# Reading a nanobody interface, one side chain at a time

The starting design is a nanobody modelled against the helices of a DUF465 domain-containing protein from Azospirillaceae.

Target: MSDKLRHVVERFPDLEEMIKQHSADNRFFRSLCEDYGEAVEILRGWEASNSGRRSKRTAACRALIADLEQEILLELQSRIDGV

Starting nanobody: EVQLVESGGGLVQPGGSLRLSCAASGRSLLRYLSAWYRQAPGKGRELVAGISFQGDTNYADSVKGRFTISRDNAKNTLYLQMNSLRPEDTAVYYCAAILSVEFADVLNPNNPRLYWGQGTLVTVSS

Numbering runs sequentially along each chain, with no antibody scheme. The nanobody's CDR1 loop meets the target's acidic Asp35, Asp67 and Glu71, while CDR2 rests on Ala63 and Leu64. CDR3 covers the target's Ala60, Cys61 and Leu64 and forms salt bridges with Glu38, Arg53 and Arg57.

Every structure and every effect on binding here comes from computational prediction, not measurement. Each trial makes one change to the reference, the best design so far.

## 1. Position 101

What does methionine in place of Val101 do, when this CDR3 valine sits against the target's Ala60 and Cys61?

The change is computed to be unfavorable, and valine stays. The variant has no reliable pose, but a longer side chain may be hard to fit so near the helix.

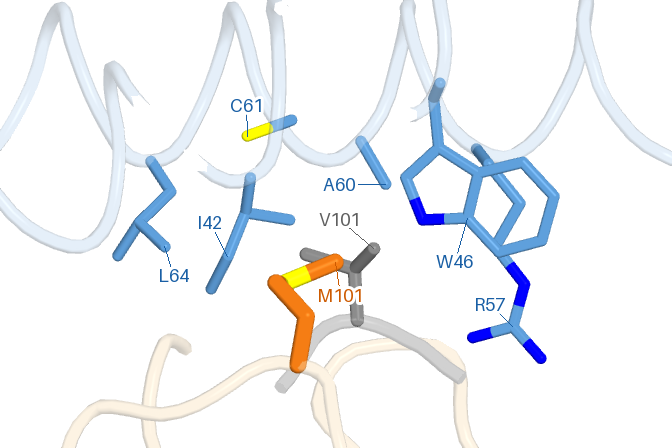
Methionine (orange) in place of Val101 (gray), with target residues in blue, including Ala60 and Cys61. In every panel, a dashed line is a polar contact in that particular model; only those that persist from model to model count as bonds in the text.

## 2. Position 54

Gln54 in CDR2 only grazes the target's Ala63. Does methionine in place of Gln54 matter?

It brings a predicted loss, so glutamine remains. The variant cannot be placed with confidence, and so faint an original contact does not explain the result.

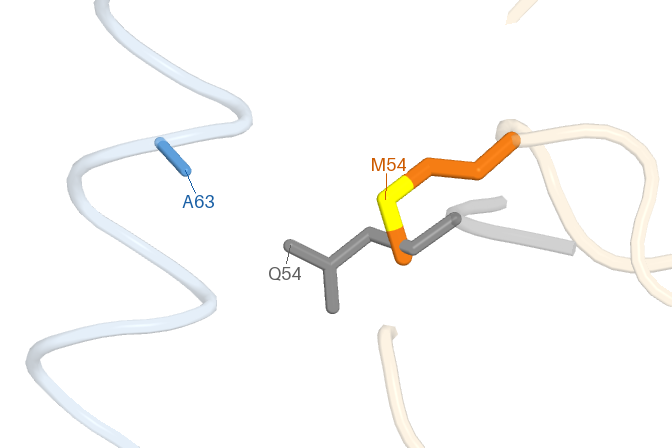
Methionine in place of Gln54, beside the target's Ala63.

## 3. Position 99

Leu99 in CDR3 lies against the target's Asp35, Glu38 and Leu64. How does methionine in place of Leu99 fare?

It is computed to be unfavorable, with no dependable pose, and leucine is kept. Both are hydrophobic, so leucine's branched, less flexible shape may be what counts.

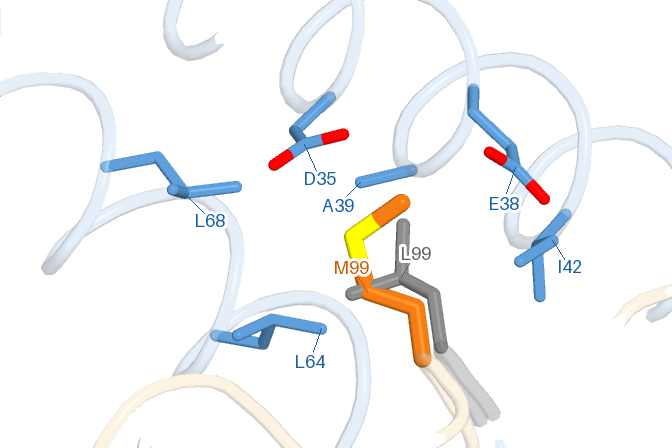
Methionine in place of Leu99, among target residues including Asp35, Glu38 and Leu64.

## 4. Position 53

The CDR2 ring of Phe53 covers the target's Ala63 and Leu64. What follows from isoleucine in place of Phe53?

A predicted loss follows, and the reference stands. The new pose is uncertain, though isoleucine's branch next to the backbone might sit awkwardly in this loop.

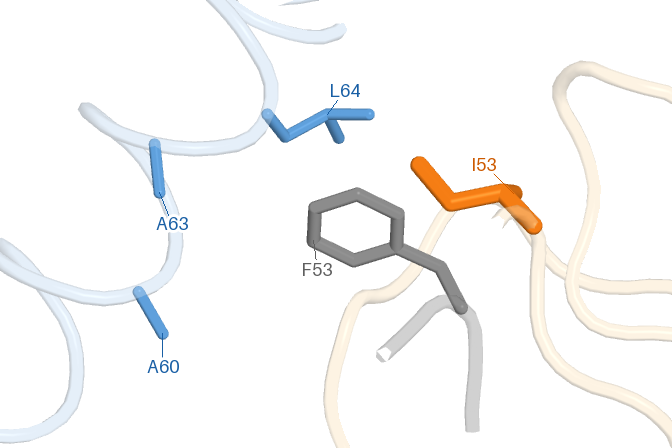
Isoleucine in place of Phe53, facing the target's Ala60, Ala63 and Leu64.

## 5. Position 32

Tyr32 in CDR1 leans on the target's Asp35 and hydrogen-bonds to it. What about another hydroxyl, with serine in place of Tyr32?

This is computed to be unfavorable, so tyrosine stays. No trustworthy pose emerges, but serine is probably too short to carry its hydroxyl to the same carboxylate.

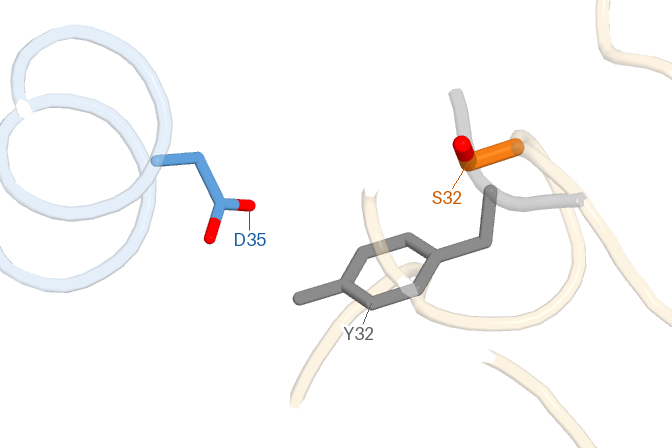
Serine in place of Tyr32, laid onto the earlier design's pose near the target's Asp35.

## 6. Position 113

Arg113 in CDR3 forms a salt bridge with the target's Glu38. What happens with glutamine in place of Arg113?

The result is a predicted loss, and arginine is retained. Although the variant's placement is unclear, a shorter, neutral side chain cannot make that salt bridge, which is the likely cost.

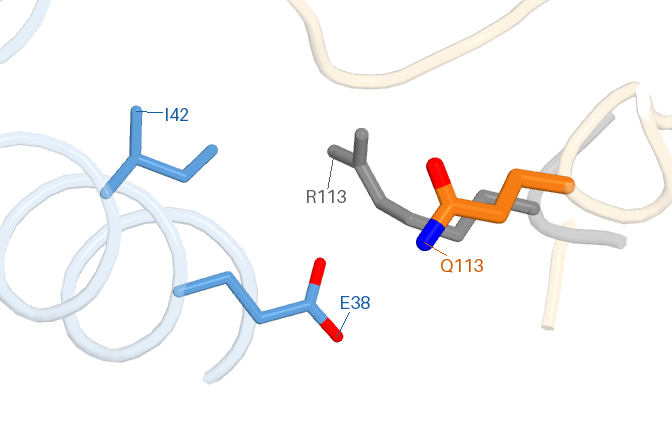
Glutamine in place of Arg113, with the target's Glu38 and Ile42.

## 7. Position 99

The binder's Leu99 touches both acidic and hydrophobic target residues: Asp35, Glu38 and Leu64. How does histidine in place of Leu99 suit that mixture?

It is computed to be unfavorable, leaving leucine in the reference. No convincing pose is found. Together with methionine, this suggests a site that prefers leucine's particular nonpolar shape.

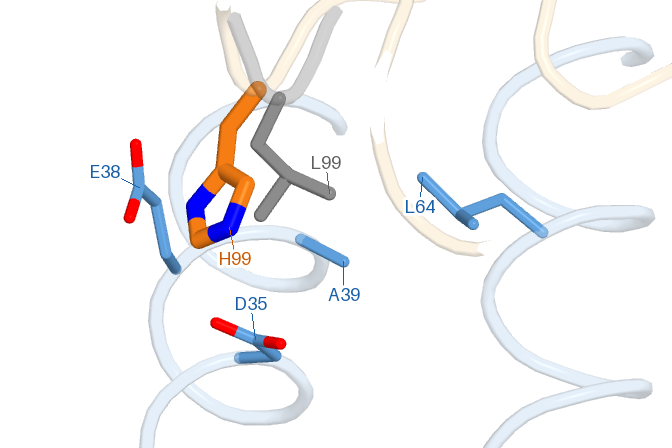
Histidine in place of Leu99, laid onto the earlier design's pose by the target's Asp35, Glu38 and Leu64.

## 8. Position 30

Leu30 in CDR1 makes no consistent contact with the target. What should we expect from arginine in place of Leu30?

The change gives a predicted gain and enters the reference. Arg30 forms a salt bridge with the target's Asp67, so length and positive charge appear to recruit a previously idle position.

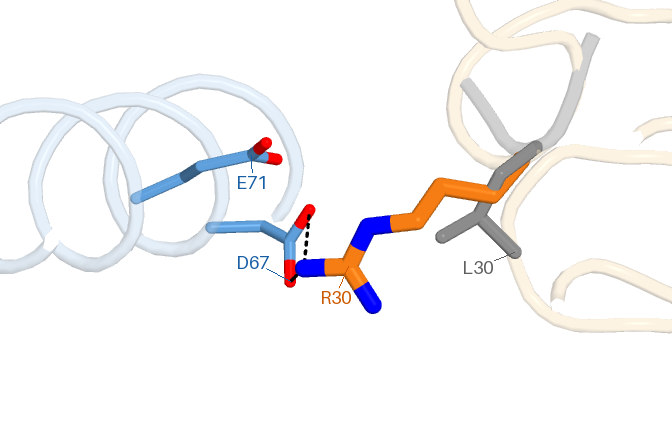
Arginine in place of Leu30, near the target's Asp67 and Glu71.

## 9. Position 53

The binder's Phe53 still rests on the target's Ala63 and Leu64. How does leucine in place of Phe53 compare?

It is computed to be about neutral, and phenylalanine stays. Leucine holds no steady contact, so the ring's packing may be dispensable. Contacts alone do not explain why leucine is tolerated when isoleucine is not.

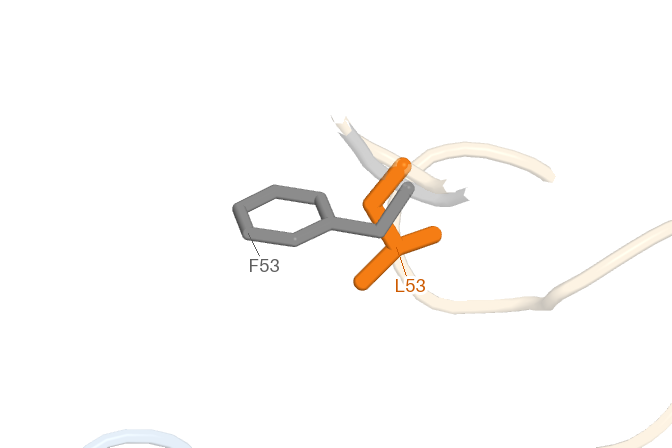
Leucine in place of Phe53, with the old binder laid onto the new pose and no target residue near enough to draw.

## 10. Position 53

And histidine in place of Phe53, offering a different ring to the target's Ala63 and Leu64?

The predicted loss is large, and the change is dropped. With no reliable pose to inspect, we can only infer that a polar ring suits this nonpolar patch poorly.

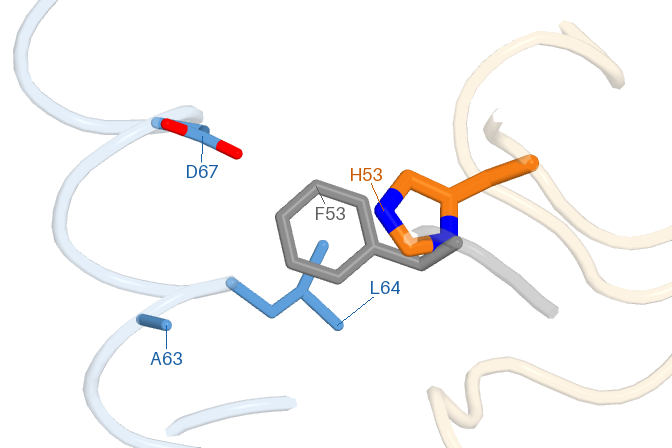
Histidine in place of Phe53, with the target's Ala63, Leu64 and Asp67.

## 11. Position 28

Ser28 in CDR1 has no regular partner on the target. Does threonine in place of Ser28, adding one methyl group, make a difference?

It is computed to be favorable and is carried forward. Threonine just brushes the target's Phe28, hardly enough to explain the gain; it may also steady the loop.

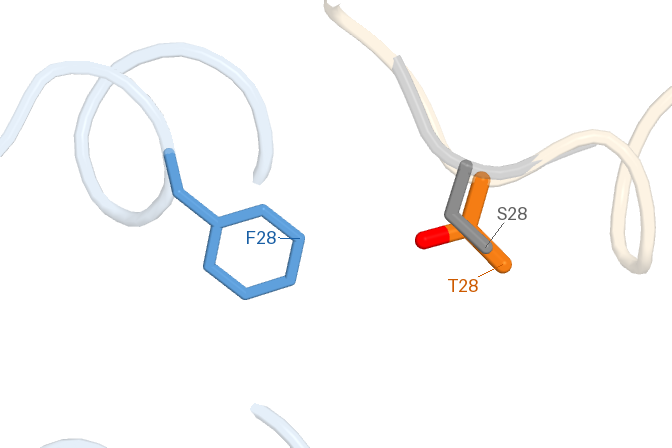
Threonine in place of the binder's Ser28, beside the target's Phe28.

## 12. Position 53

In the current reference, the binder's Phe53 touches the target's Asp67 as well as Ala63 and Leu64. What comes of arginine in place of Phe53?

It is computed to be strongly unfavorable, so phenylalanine remains. The new arginine lies against Leu64 and forms a salt bridge with Asp67, but the binder's Arg30 and Arg31 both lose their bridges to that aspartate. Arg31 also leaves Leu64 and engages the target's Leu32 and Asp35. The added charge seems to compete for a partner already taken.

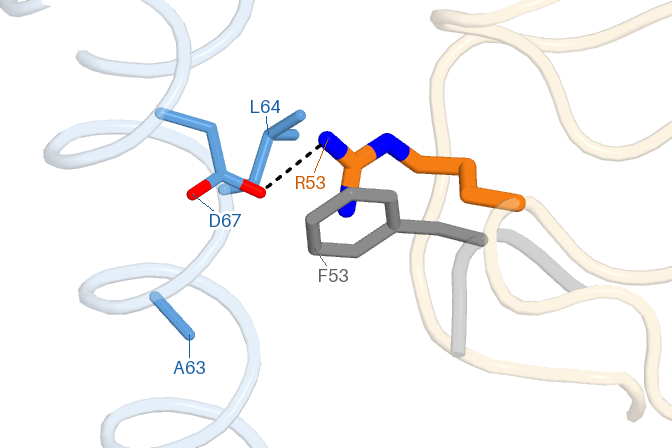
Arginine in place of Phe53, facing the target's Ala63, Leu64 and Asp67.

## 13. Position 31

Arg31 in CDR1 runs along the target's Leu64 and Leu68 and pairs with Asp67 and Glu71. What is the effect of leucine in place of Arg31?

A large predicted loss results, and arginine is kept. The pose is unresolved, but leucine probably leaves those acidic groups short of a polar partner.

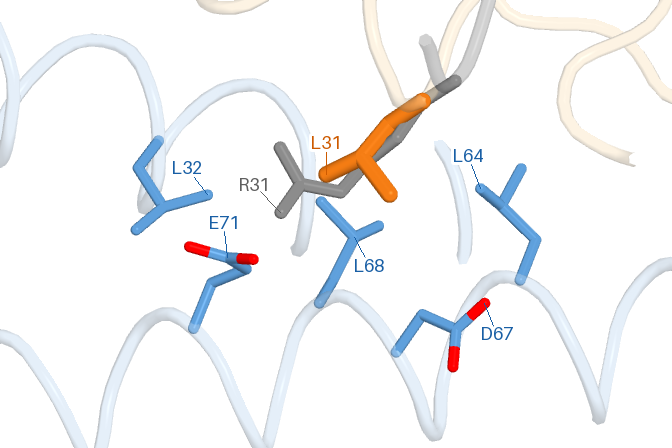
Leucine in place of Arg31, among target residues including Leu64, Asp67, Leu68 and Glu71.

## 14. Position 102

Glu102 in CDR3 rests against the target's Trp46 and Arg57 and forms salt bridges with its Arg53 and Arg57. What does aspartate in place of Glu102 bring?

It brings a predicted gain and joins the reference. The contacts are unchanged, so they do not explain it. Perhaps the shorter side chain gives up less freedom in making the same bridges.

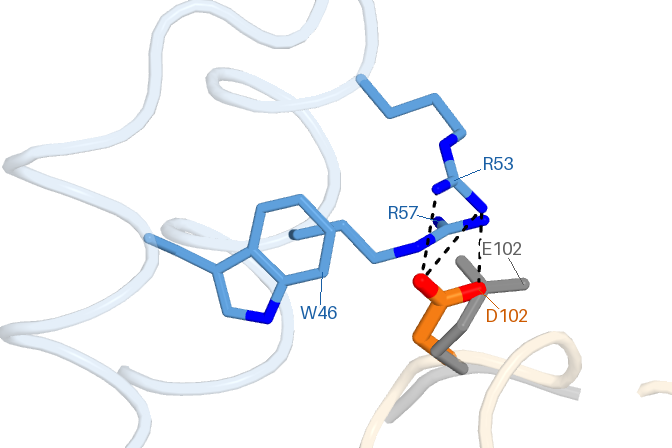
Aspartate in place of Glu102, with the target's Trp46, Arg53 and Arg57.

## 15. Position 101

The binder's Val101 now touches the target's Arg57 alongside Ala60 and Cys61. How is aspartate in place of Val101 received?

The change is computed to be highly unfavorable, and valine stays. No pose is dependable. Burying a carboxylate against alanine and cysteine plausibly costs more than the nearby arginine can repay.

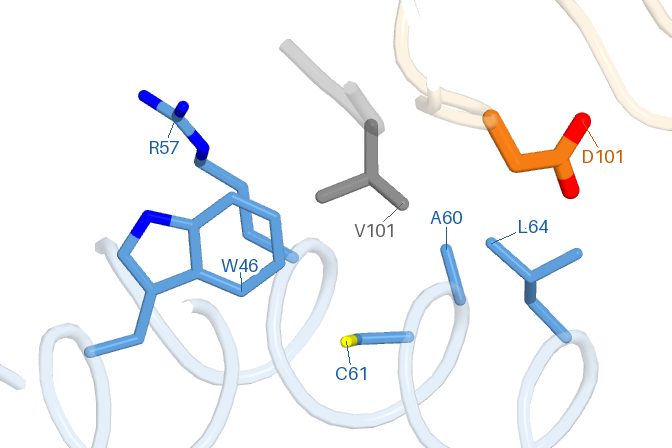
Aspartate in place of Val101, near target residues including Arg57, Ala60 and Cys61.

## 16. Position 31

What about histidine in place of Arg31, whose side chain spans the target's Leu64, Leu68, Asp67 and Glu71?

The prediction is essentially unchanged, so the reference keeps arginine. Histidine nestles against Leu64, Asp67 and Leu68 and hydrogen-bonds to both acids. Elsewhere, the binder's Arg27 gains packing against the target's Asp35, and its Glu1 is no longer close to the target's like-charged Glu34. Set beside leucine, this suggests that position 31 needs polar bonding more than a full charge.

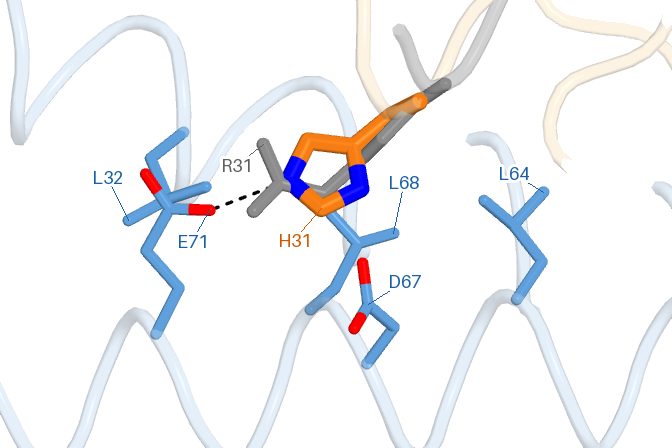
Histidine in place of Arg31, with target residues including Leu64, Asp67, Leu68 and Glu71.

## 17. Position 54

The binder's Gln54 lightly touches the target's Ala60 and Ala63. Where does serine in place of Gln54 leave us?

The change is computed to be roughly neutral and is not adopted. Serine makes no lasting contact, which suggests that glutamine's light touch contributes little.

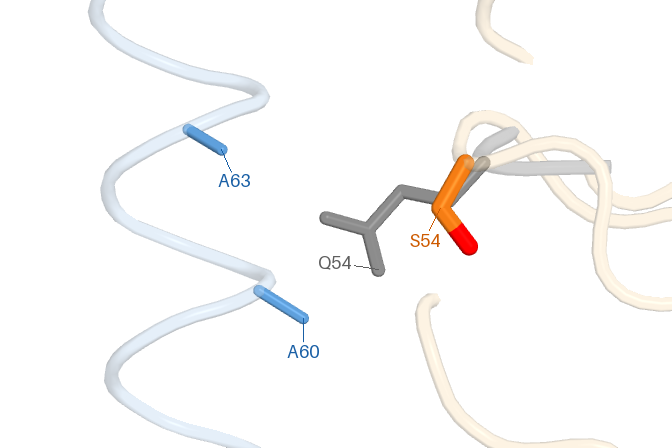
Serine in place of Gln54, near the target's Ala60 and Ala63.

## 18. Position 27

Arg27 in CDR1 lies on the target's Ser31 and forms salt bridges with Glu34 and Asp35. What happens with glutamine in place of Arg27?

It is computed to be favorable and becomes part of the reference. Glutamine hydrogen-bonds to the target's Ser31 and the backbone of Phe28, and fits against Phe28 and Leu32. The binder's Glu1 gains a backbone hydrogen bond with Ser31 and is no longer near Glu34, while its Tyr32 loses packing against Asp35. A closer fit and less repulsion may outweigh the lost salt bridges.

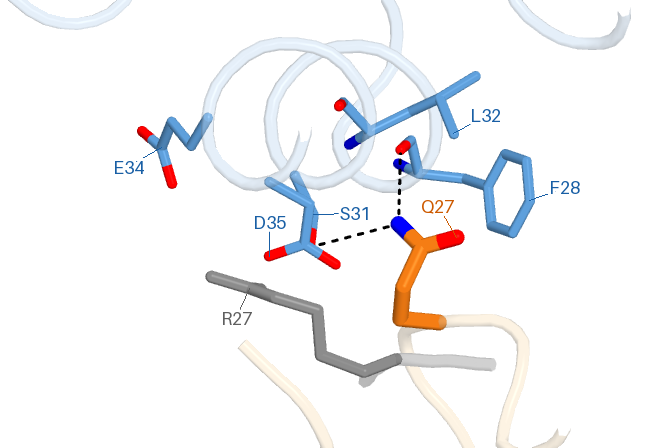
Glutamine in place of Arg27, with the target's Phe28, Ser31, Leu32, Glu34 and Asp35.

## The resulting design

The best design carries Gln27, Thr28, Arg30 and Asp102. It shows a large predicted gain over the start, and its interface is modelled with confidence.

Final nanobody: EVQLVESGGGLVQPGGSLRLSCAASGQTLRRYLSAWYRQAPGKGRELVAGISFQGDTNYADSVKGRFTISRDNAKNTLYLQMNSLRPEDTAVYYCAAILSVDFADVLNPNNPRLYWGQGTLVTVSS

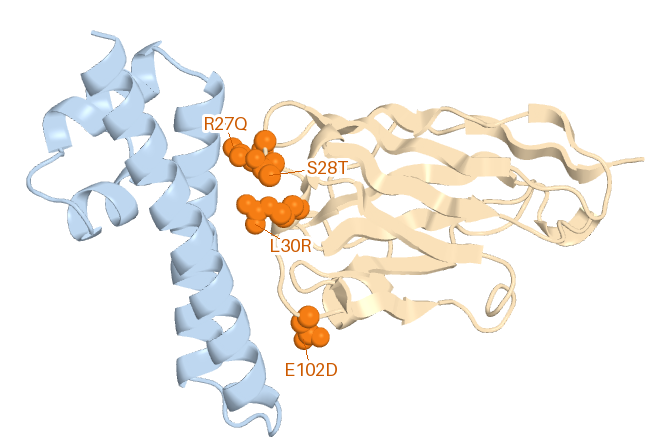
The whole final complex, with the target pale blue, the binder pale orange and side chains that differ from the start as orange spheres.

What, then, does this target want? At the center, the predictions favor nonpolar side chains of particular shapes: Leu99 against the target's Leu64, and compact Val101 against its Ala60 and Cys61. Binder position 53 takes phenylalanine, with leucine tolerated.

Around that center, they favor well-placed polar partners. The binder's Arg30 pairs with the target's Asp67, and arginine or histidine at position 31 serves Asp67 and Glu71. Its Tyr32 reaches the target's Asp35, Arg113 meets Glu38, and the short, acidic Asp102 engages the target's Arg53 and Arg57. Near the target's Phe28, neutral Gln27 and Thr28 are preferred.

In the binder, the predictions argue against methionine at 54, 99 or 101, histidine at 53 or 99, isoleucine at 53, aspartate at 101, and giving up the polar contacts of 31, 32 or 113. They also disfavor arginine at 53, where a new salt bridge appears to come at the expense of those its neighbors already make.